The starting design was a nanobody against acyl carrier protein.

Target: MPETIEERVLKVIAKTQRIPVETVTPQSSFEELGIDSMDSINILFDLESEFEVEIDDEQARHIRYVHEMIAGVTKLLEAKEKASQES

Starting design: QVQLVESGGGLVQAGGSLRLSCTASGYTGIPHIMAWYRQAPGKERELVAAINSNGRTWYADSVKGRFTISRDNTKNTVSLQMDSLKPEDTAVYYCNAVTESRSGPGYDDFWGQGTQVTVSS

Residues are numbered sequentially along each chain, not by an antibody scheme. All structures and effects on binding here were computed, not measured.

The nanobody lay along a largely helical surface. Its I33, L47, N52 and W58 covered a hydrophobic patch formed by the target's M38, I41 and F45, and its H32 hydrogen-bonded to target N42 and D46. In CDR2, R56 formed salt bridges with target E48 and D57, while framework D61 and K64 paired with target R61 and E58. In CDR3, Y107 lay against target K15, T16 and N42, with E100 and D108 pairing with target K15 and R18.

## Trial 1

Three CDR3 edits, N to I at position 96, P to L at 105 and G to S at 106, gave stronger predicted binding. S106 packed against target R18, which the glycine had only grazed, while positions 96 and 105 stayed marginal. Framework Y37 and L47 gained contact with target M38 and S37 respectively, and I33 left M38. No edit could be credited alone, and all three were carried forward in the current lead.

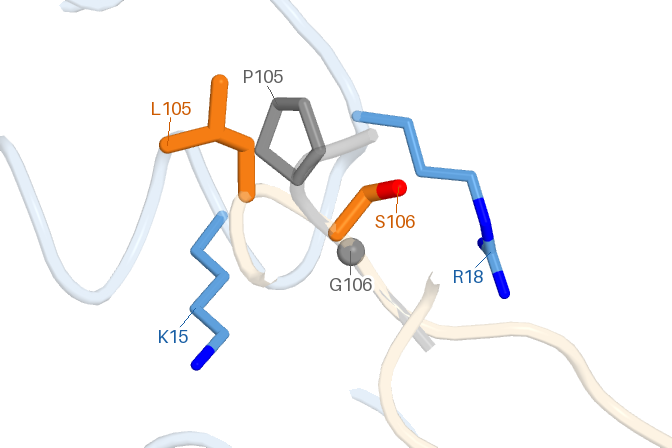
G106S and P105L near target K15 and R18, with old side chains gray, new ones orange and target residues blue. These views use one predicted model apiece and draw its polar contacts as dashes; a bond that most other predictions lack is treated as absent in the text.

## Trial 2

R to K at position 56, in CDR2, made predicted binding much weaker. Lysine kept the contacts with target F45 and E48 but lost the salt bridge to D57 and the hydrogen bond to the I55 backbone. Binder W58 also came off target F45. Charge alone seemed insufficient: arginine's broad guanidinium can engage several partners at once.

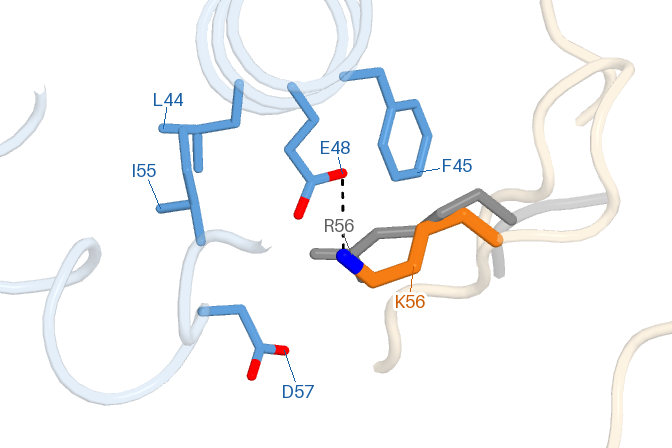
R56K with target F45, E48, I55 and D57.

## Trial 3

With L to K at position 105, S to D at 106 and Y to K at 107, all in CDR3, predicted binding fell sharply. The pose shifted, and neither 105 nor 106 held a steady contact. K107 found target D39, but this salt bridge apparently could not replace the tyrosine's packing and its hydrogen bonds to target D46 and R18.

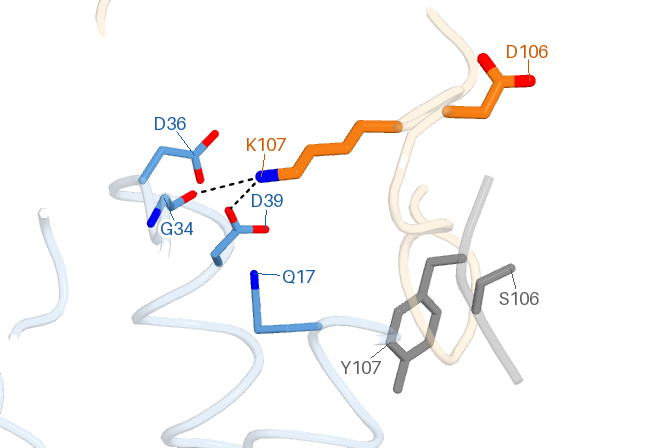
Y107K and S106D near target D36 and D39, with the old binder laid onto the new pose.

## Trial 4

The CDR3 edits I to N at position 96, L to G at 105 and D to Y at 109 left predicted binding far weaker. In the current lead, D109 formed a salt bridge with target R18; tyrosine only brushed T16, D39 and N42. Positions 96 and 105 remained peripheral, and binder W58 lost target D57. The cause could not be assigned to one edit.

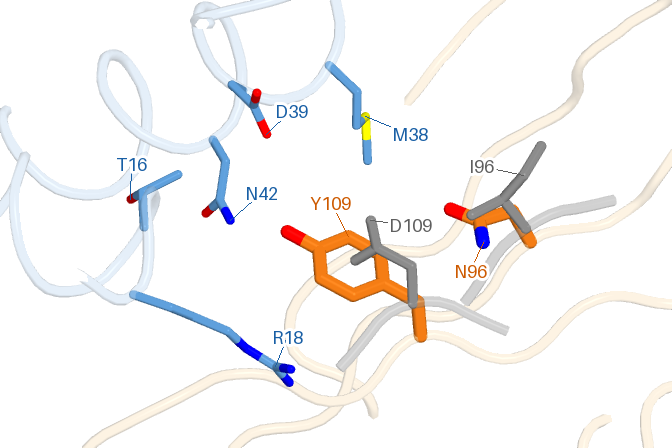
D109Y and I96N with target T16, R18, M38, D39 and N42.

## Trial 5

S to T at position 106 left predicted binding essentially unchanged. Threonine still rested on target R18 and added a hydrogen bond to the K15 backbone, without evident benefit. Either small hydroxyl side chain seemed to fit, and serine was kept.

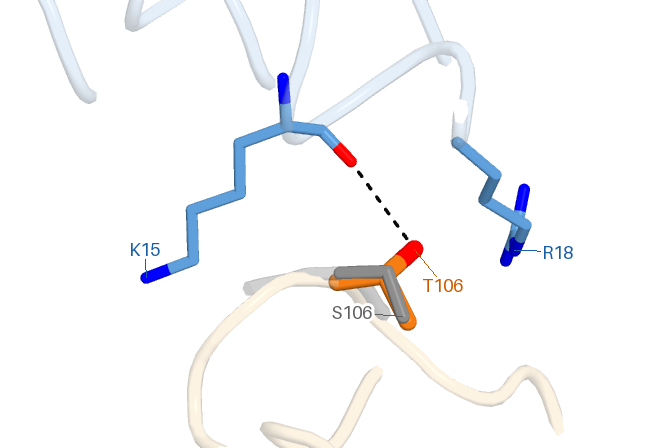
S106T beside target K15 and R18.

## Trial 6

A to V at position 50 in CDR2 came with V to T at 98 and L to F at 105 in CDR3. Predicted binding was much weaker. V50 pressed more closely on target I41 and F45, but polar T98 gave up valine's packing on M38, and binder Y107 lost target N42. F105 only skimmed target K15. Crowding at 50 or poorer hydrophobic cover at 98 could have been responsible.

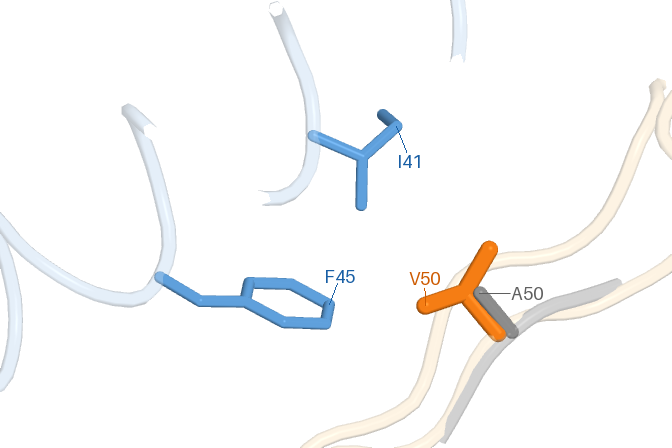
A50V against target I41 and F45.

## Trial 7

Changing L to V at position 105, S to L at 106 and D to Y at 108 weakened predicted binding. L106 lost serine's contact with target R18, while the other two CDR3 positions remained at the fringe. Removing a polar group and a negative charge near that arginine may have contributed.

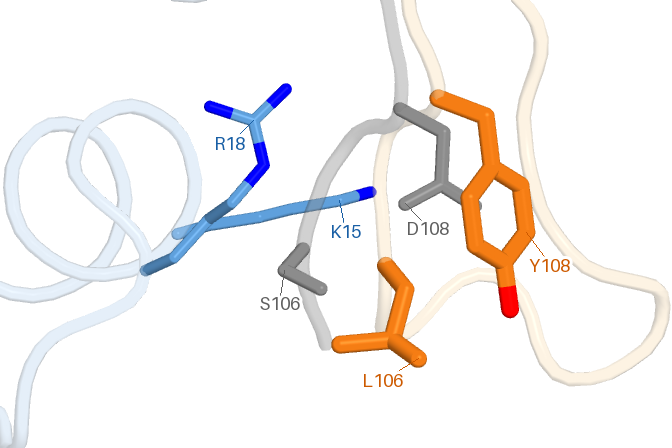
S106L and D108Y near target K15 and R18.

## Trial 8

After R to Y at position 56, predicted binding dropped steeply. The ring packed on target F45 and E48, but both salt bridges and the bond to the I55 backbone disappeared. A new pairing of binder K64 with target D57 did not compensate. As with lysine, the result suggested that this acidic corner needed arginine's full polar network.

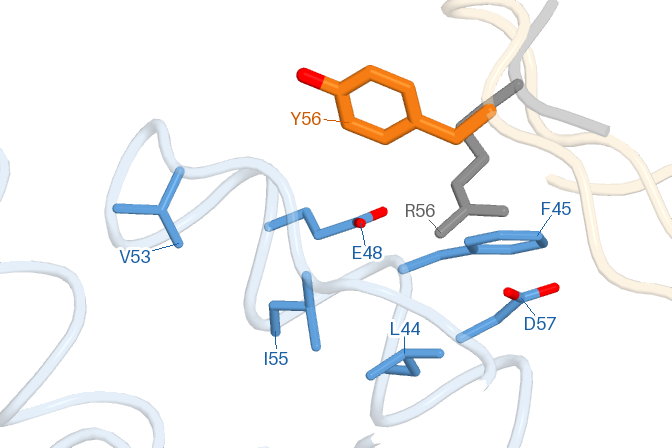
R56Y with target F45, E48, I55 and D57.

## Trial 9

I to N at position 33 in CDR1, with E to D at 100 and L to I at 105 in CDR3, yielded weaker predicted binding. N33 stayed on target F45 and hydrogen-bonded to N42, but binder H32 and Y107 lost their own contacts with N42. D100 kept the salt bridge to target K15, and I105 stayed marginal. The new hydrogen bond may simply have displaced better interactions.

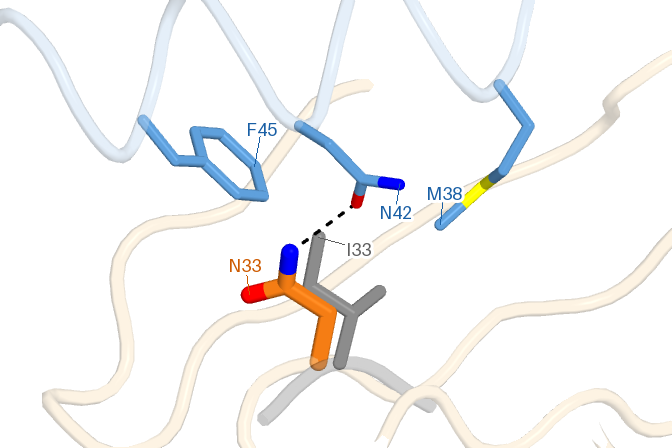
I33N with target M38, N42 and F45.

## Trial 10

E to H at position 100 made no appreciable difference to predicted binding. Histidine only brushed target K15, where glutamate had formed a salt bridge. That pair evidently added little, perhaps because water competes for such charges. E100 stayed.

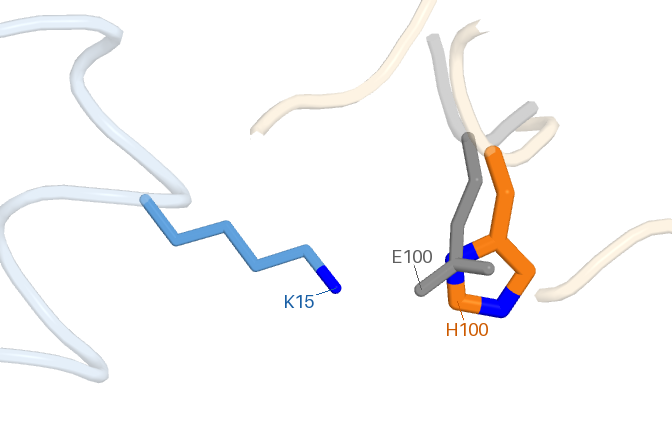
E100H beside target K15.

## Trial 11

With L to E at position 105, predicted binding held level. Both residues merely grazed target K15, and the new charge formed no salt bridge. This CDR3 position appeared tolerant, and leucine was retained.

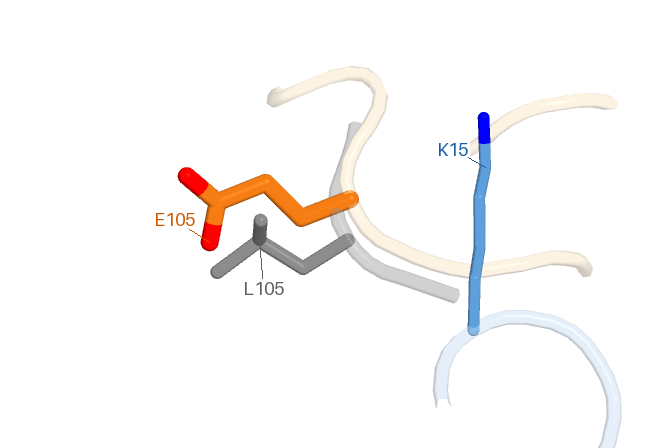
L105E near target K15.

## Trial 12

A to N at position 50, D to E at 108 and D to V at 109 made predicted binding far weaker. No reliable pose emerged, so the new contacts could not be read. The edits put a larger, polar group beside target I41 and F45 and altered both CDR3 acids near R18, but their effects could not be separated.

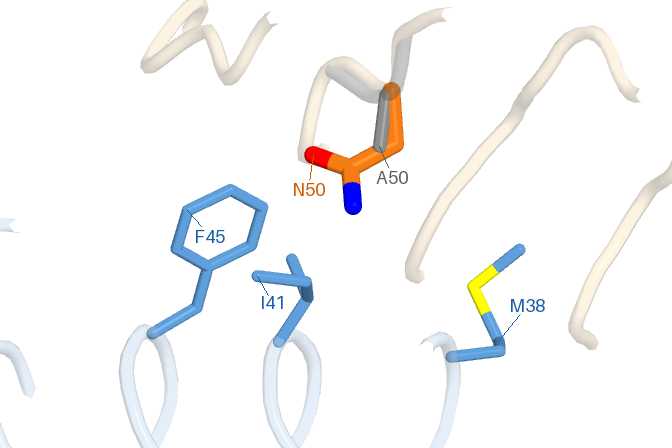
A50N near target M38, I41 and F45, with the variant laid onto the earlier design's pose.

## Trial 13

The edits were I to W at position 51 and W to I at 58 in CDR2, plus L to E at 105. Predicted binding weakened greatly. W51 made no lasting contact, where isoleucine had brushed target F45. I58 kept target F45 and D57 but no longer reached I41, and framework L47 lost target S37 and M38. Since E105 alone had been neutral, the CDR2 edits were the likelier cause, plausibly by uncovering the hydrophobic patch.

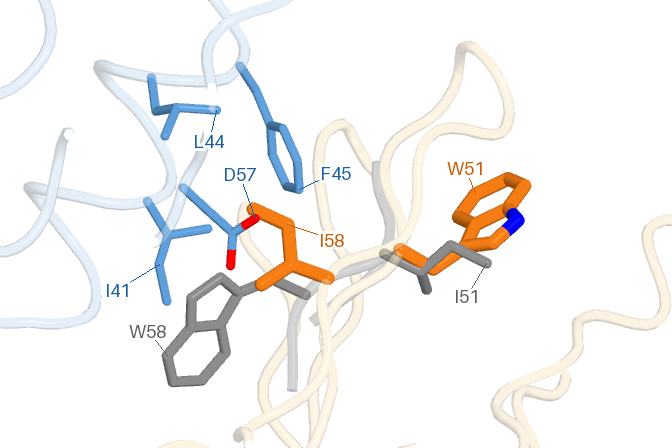
W58I and I51W with target I41, F45 and D57.

## Trial 14

H to R at position 32 in CDR1, I to N at 96 and L to E at 105 produced much weaker predicted binding. R32 replaced histidine's hydrogen bonds to target N42 and D46 with a salt bridge to D46 alone. Binder S106 and Y107 lost target R18 and N42 respectively. The long arginine may have disturbed this polar cluster, though N96, still barely reaching target M38, could also have mattered.

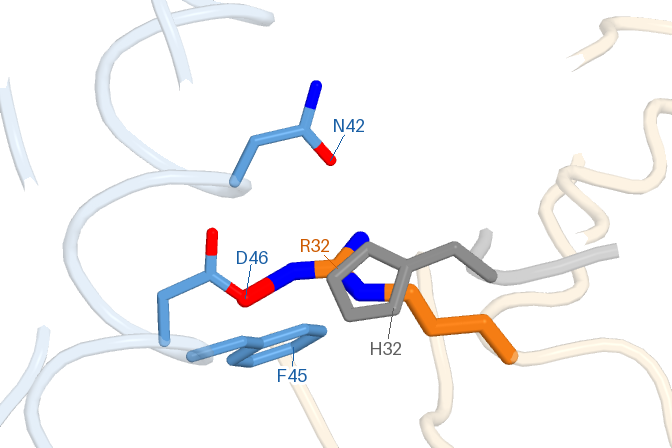
H32R with target N42, F45 and D46.

## Trial 15

Y to F at position 107 weakened predicted binding. The ring still lay on target K15, T16 and N42, and the backbone still bonded to R18, but the hydrogen bond to D46 was gone. This single edit pointed to the value of the tyrosine hydroxyl.

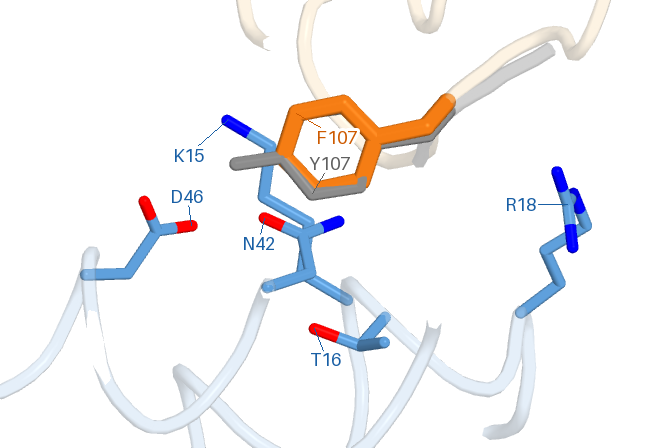
Y107F with target K15, T16, N42 and D46.

## Trial 16

For S to L at position 103, L to I at 105 and Y to K at 107, predicted binding was far weaker. The variant had no dependable pose. S103 and L105 had contributed little contact, so the loss of the CDR3 tyrosine was the likeliest explanation, in keeping with trial 3.

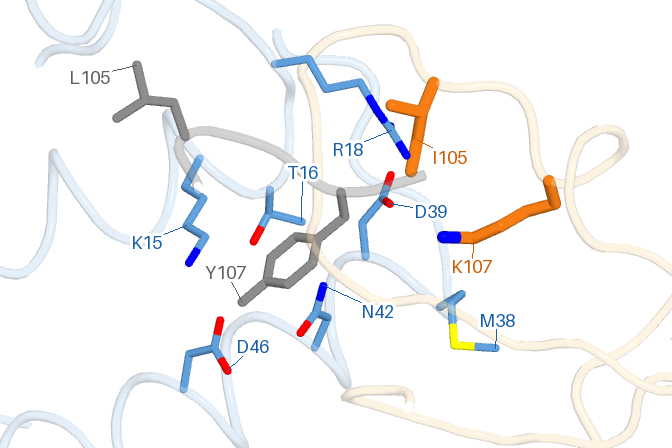
Y107K and L105I near target K15, T16, N42 and D46, with the variant laid onto the earlier design's pose.

## Trial 17

G to E at position 104 left predicted binding about the same. This CDR3 position hydrogen-bonded to target K15 through its backbone, which glutamate could do equally well. Glycine was kept.

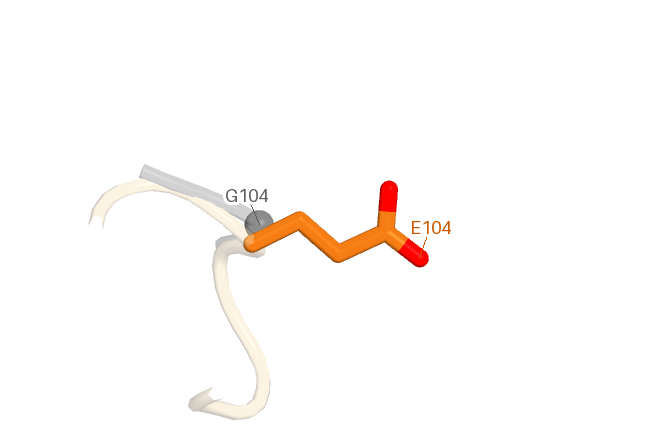
G104E, with no target residue close enough to be drawn.

## Trial 18

Combining I to V at position 51, S to L at 106 and Y to F at 107 cut predicted binding heavily. V51 still skimmed target F45, and L106 this time stayed on R18. F107 lost the hydrogen bond to target D46 and the packing on T16. The drop exceeded that for F107 alone, suggesting a further cost from the accompanying edits.

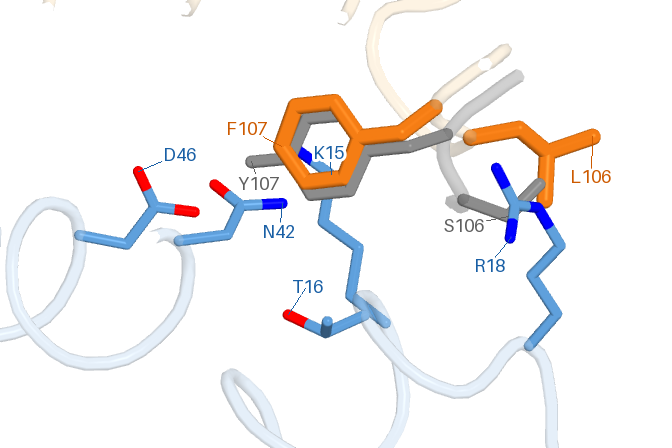
Y107F and S106L with target K15, T16, R18 and D46.

## Trial 19

D to Q at position 109 made predicted binding stronger, and this variant became the current lead. Glutamine gave up the salt bridge to target R18 and only brushed M38, while neighboring binder D108 paired with R18 instead. One acid may have been enough there, although the contacts did not clearly explain the gain.

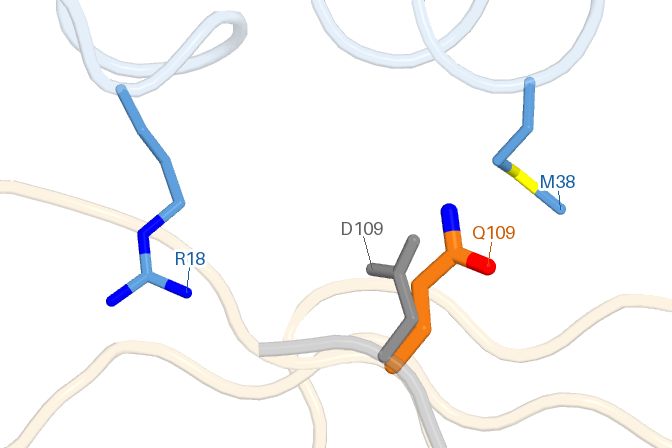
D109Q with target R18 and M38.

## The resulting design

The best design overall carried I96, L105, S106 and Q109. Its modelled interface was confident, and its predicted binding was much stronger than that of the starting design.

Final design: QVQLVESGGGLVQAGGSLRLSCTASGYTGIPHIMAWYRQAPGKERELVAAINSNGRTWYADSVKGRFTISRDNTKNTVSLQMDSLKPEDTAVYYCIAVTESRSGLSYDQFWGQGTQVTVSS

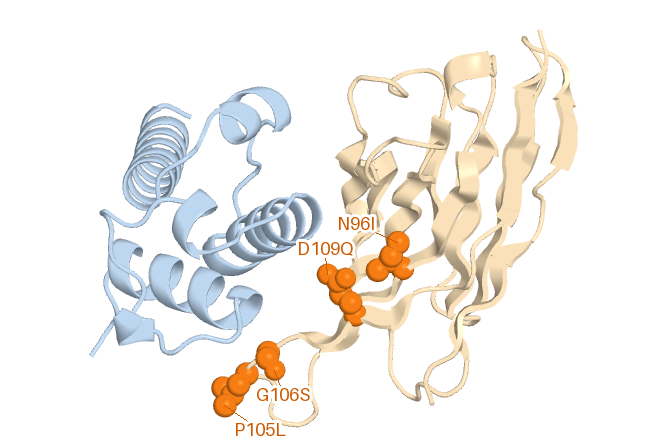
The whole final complex, with the target pale blue, the binder pale orange and side chains that differ from the start as orange spheres.

The predictions favored two binder residues most clearly: arginine at 56, linking target E48, D57 and the I55 backbone, and tyrosine at 107, combining ring packing with a hydrogen bond to target D46. Even the conservative replacements, lysine and phenylalanine respectively, weakened predicted binding.

Less directly, they favored covering target M38, I41 and F45 with the binder's hydrophobic and aromatic I33, Y37, L47, W58 and V98, while keeping alanine at 50, isoleucine at 96 and histidine at 32, the last facing target N42 and D46. Near target R18, they favored serine or threonine at binder position 106, an acid at 108 and neutral glutamine at 109. Positions 100, 104 and 105 tolerated the single edits tried.

On these predictions, the changes to avoid are those that thin the hydrophobic cover or trade a side chain with several partners for one offering a lone salt bridge.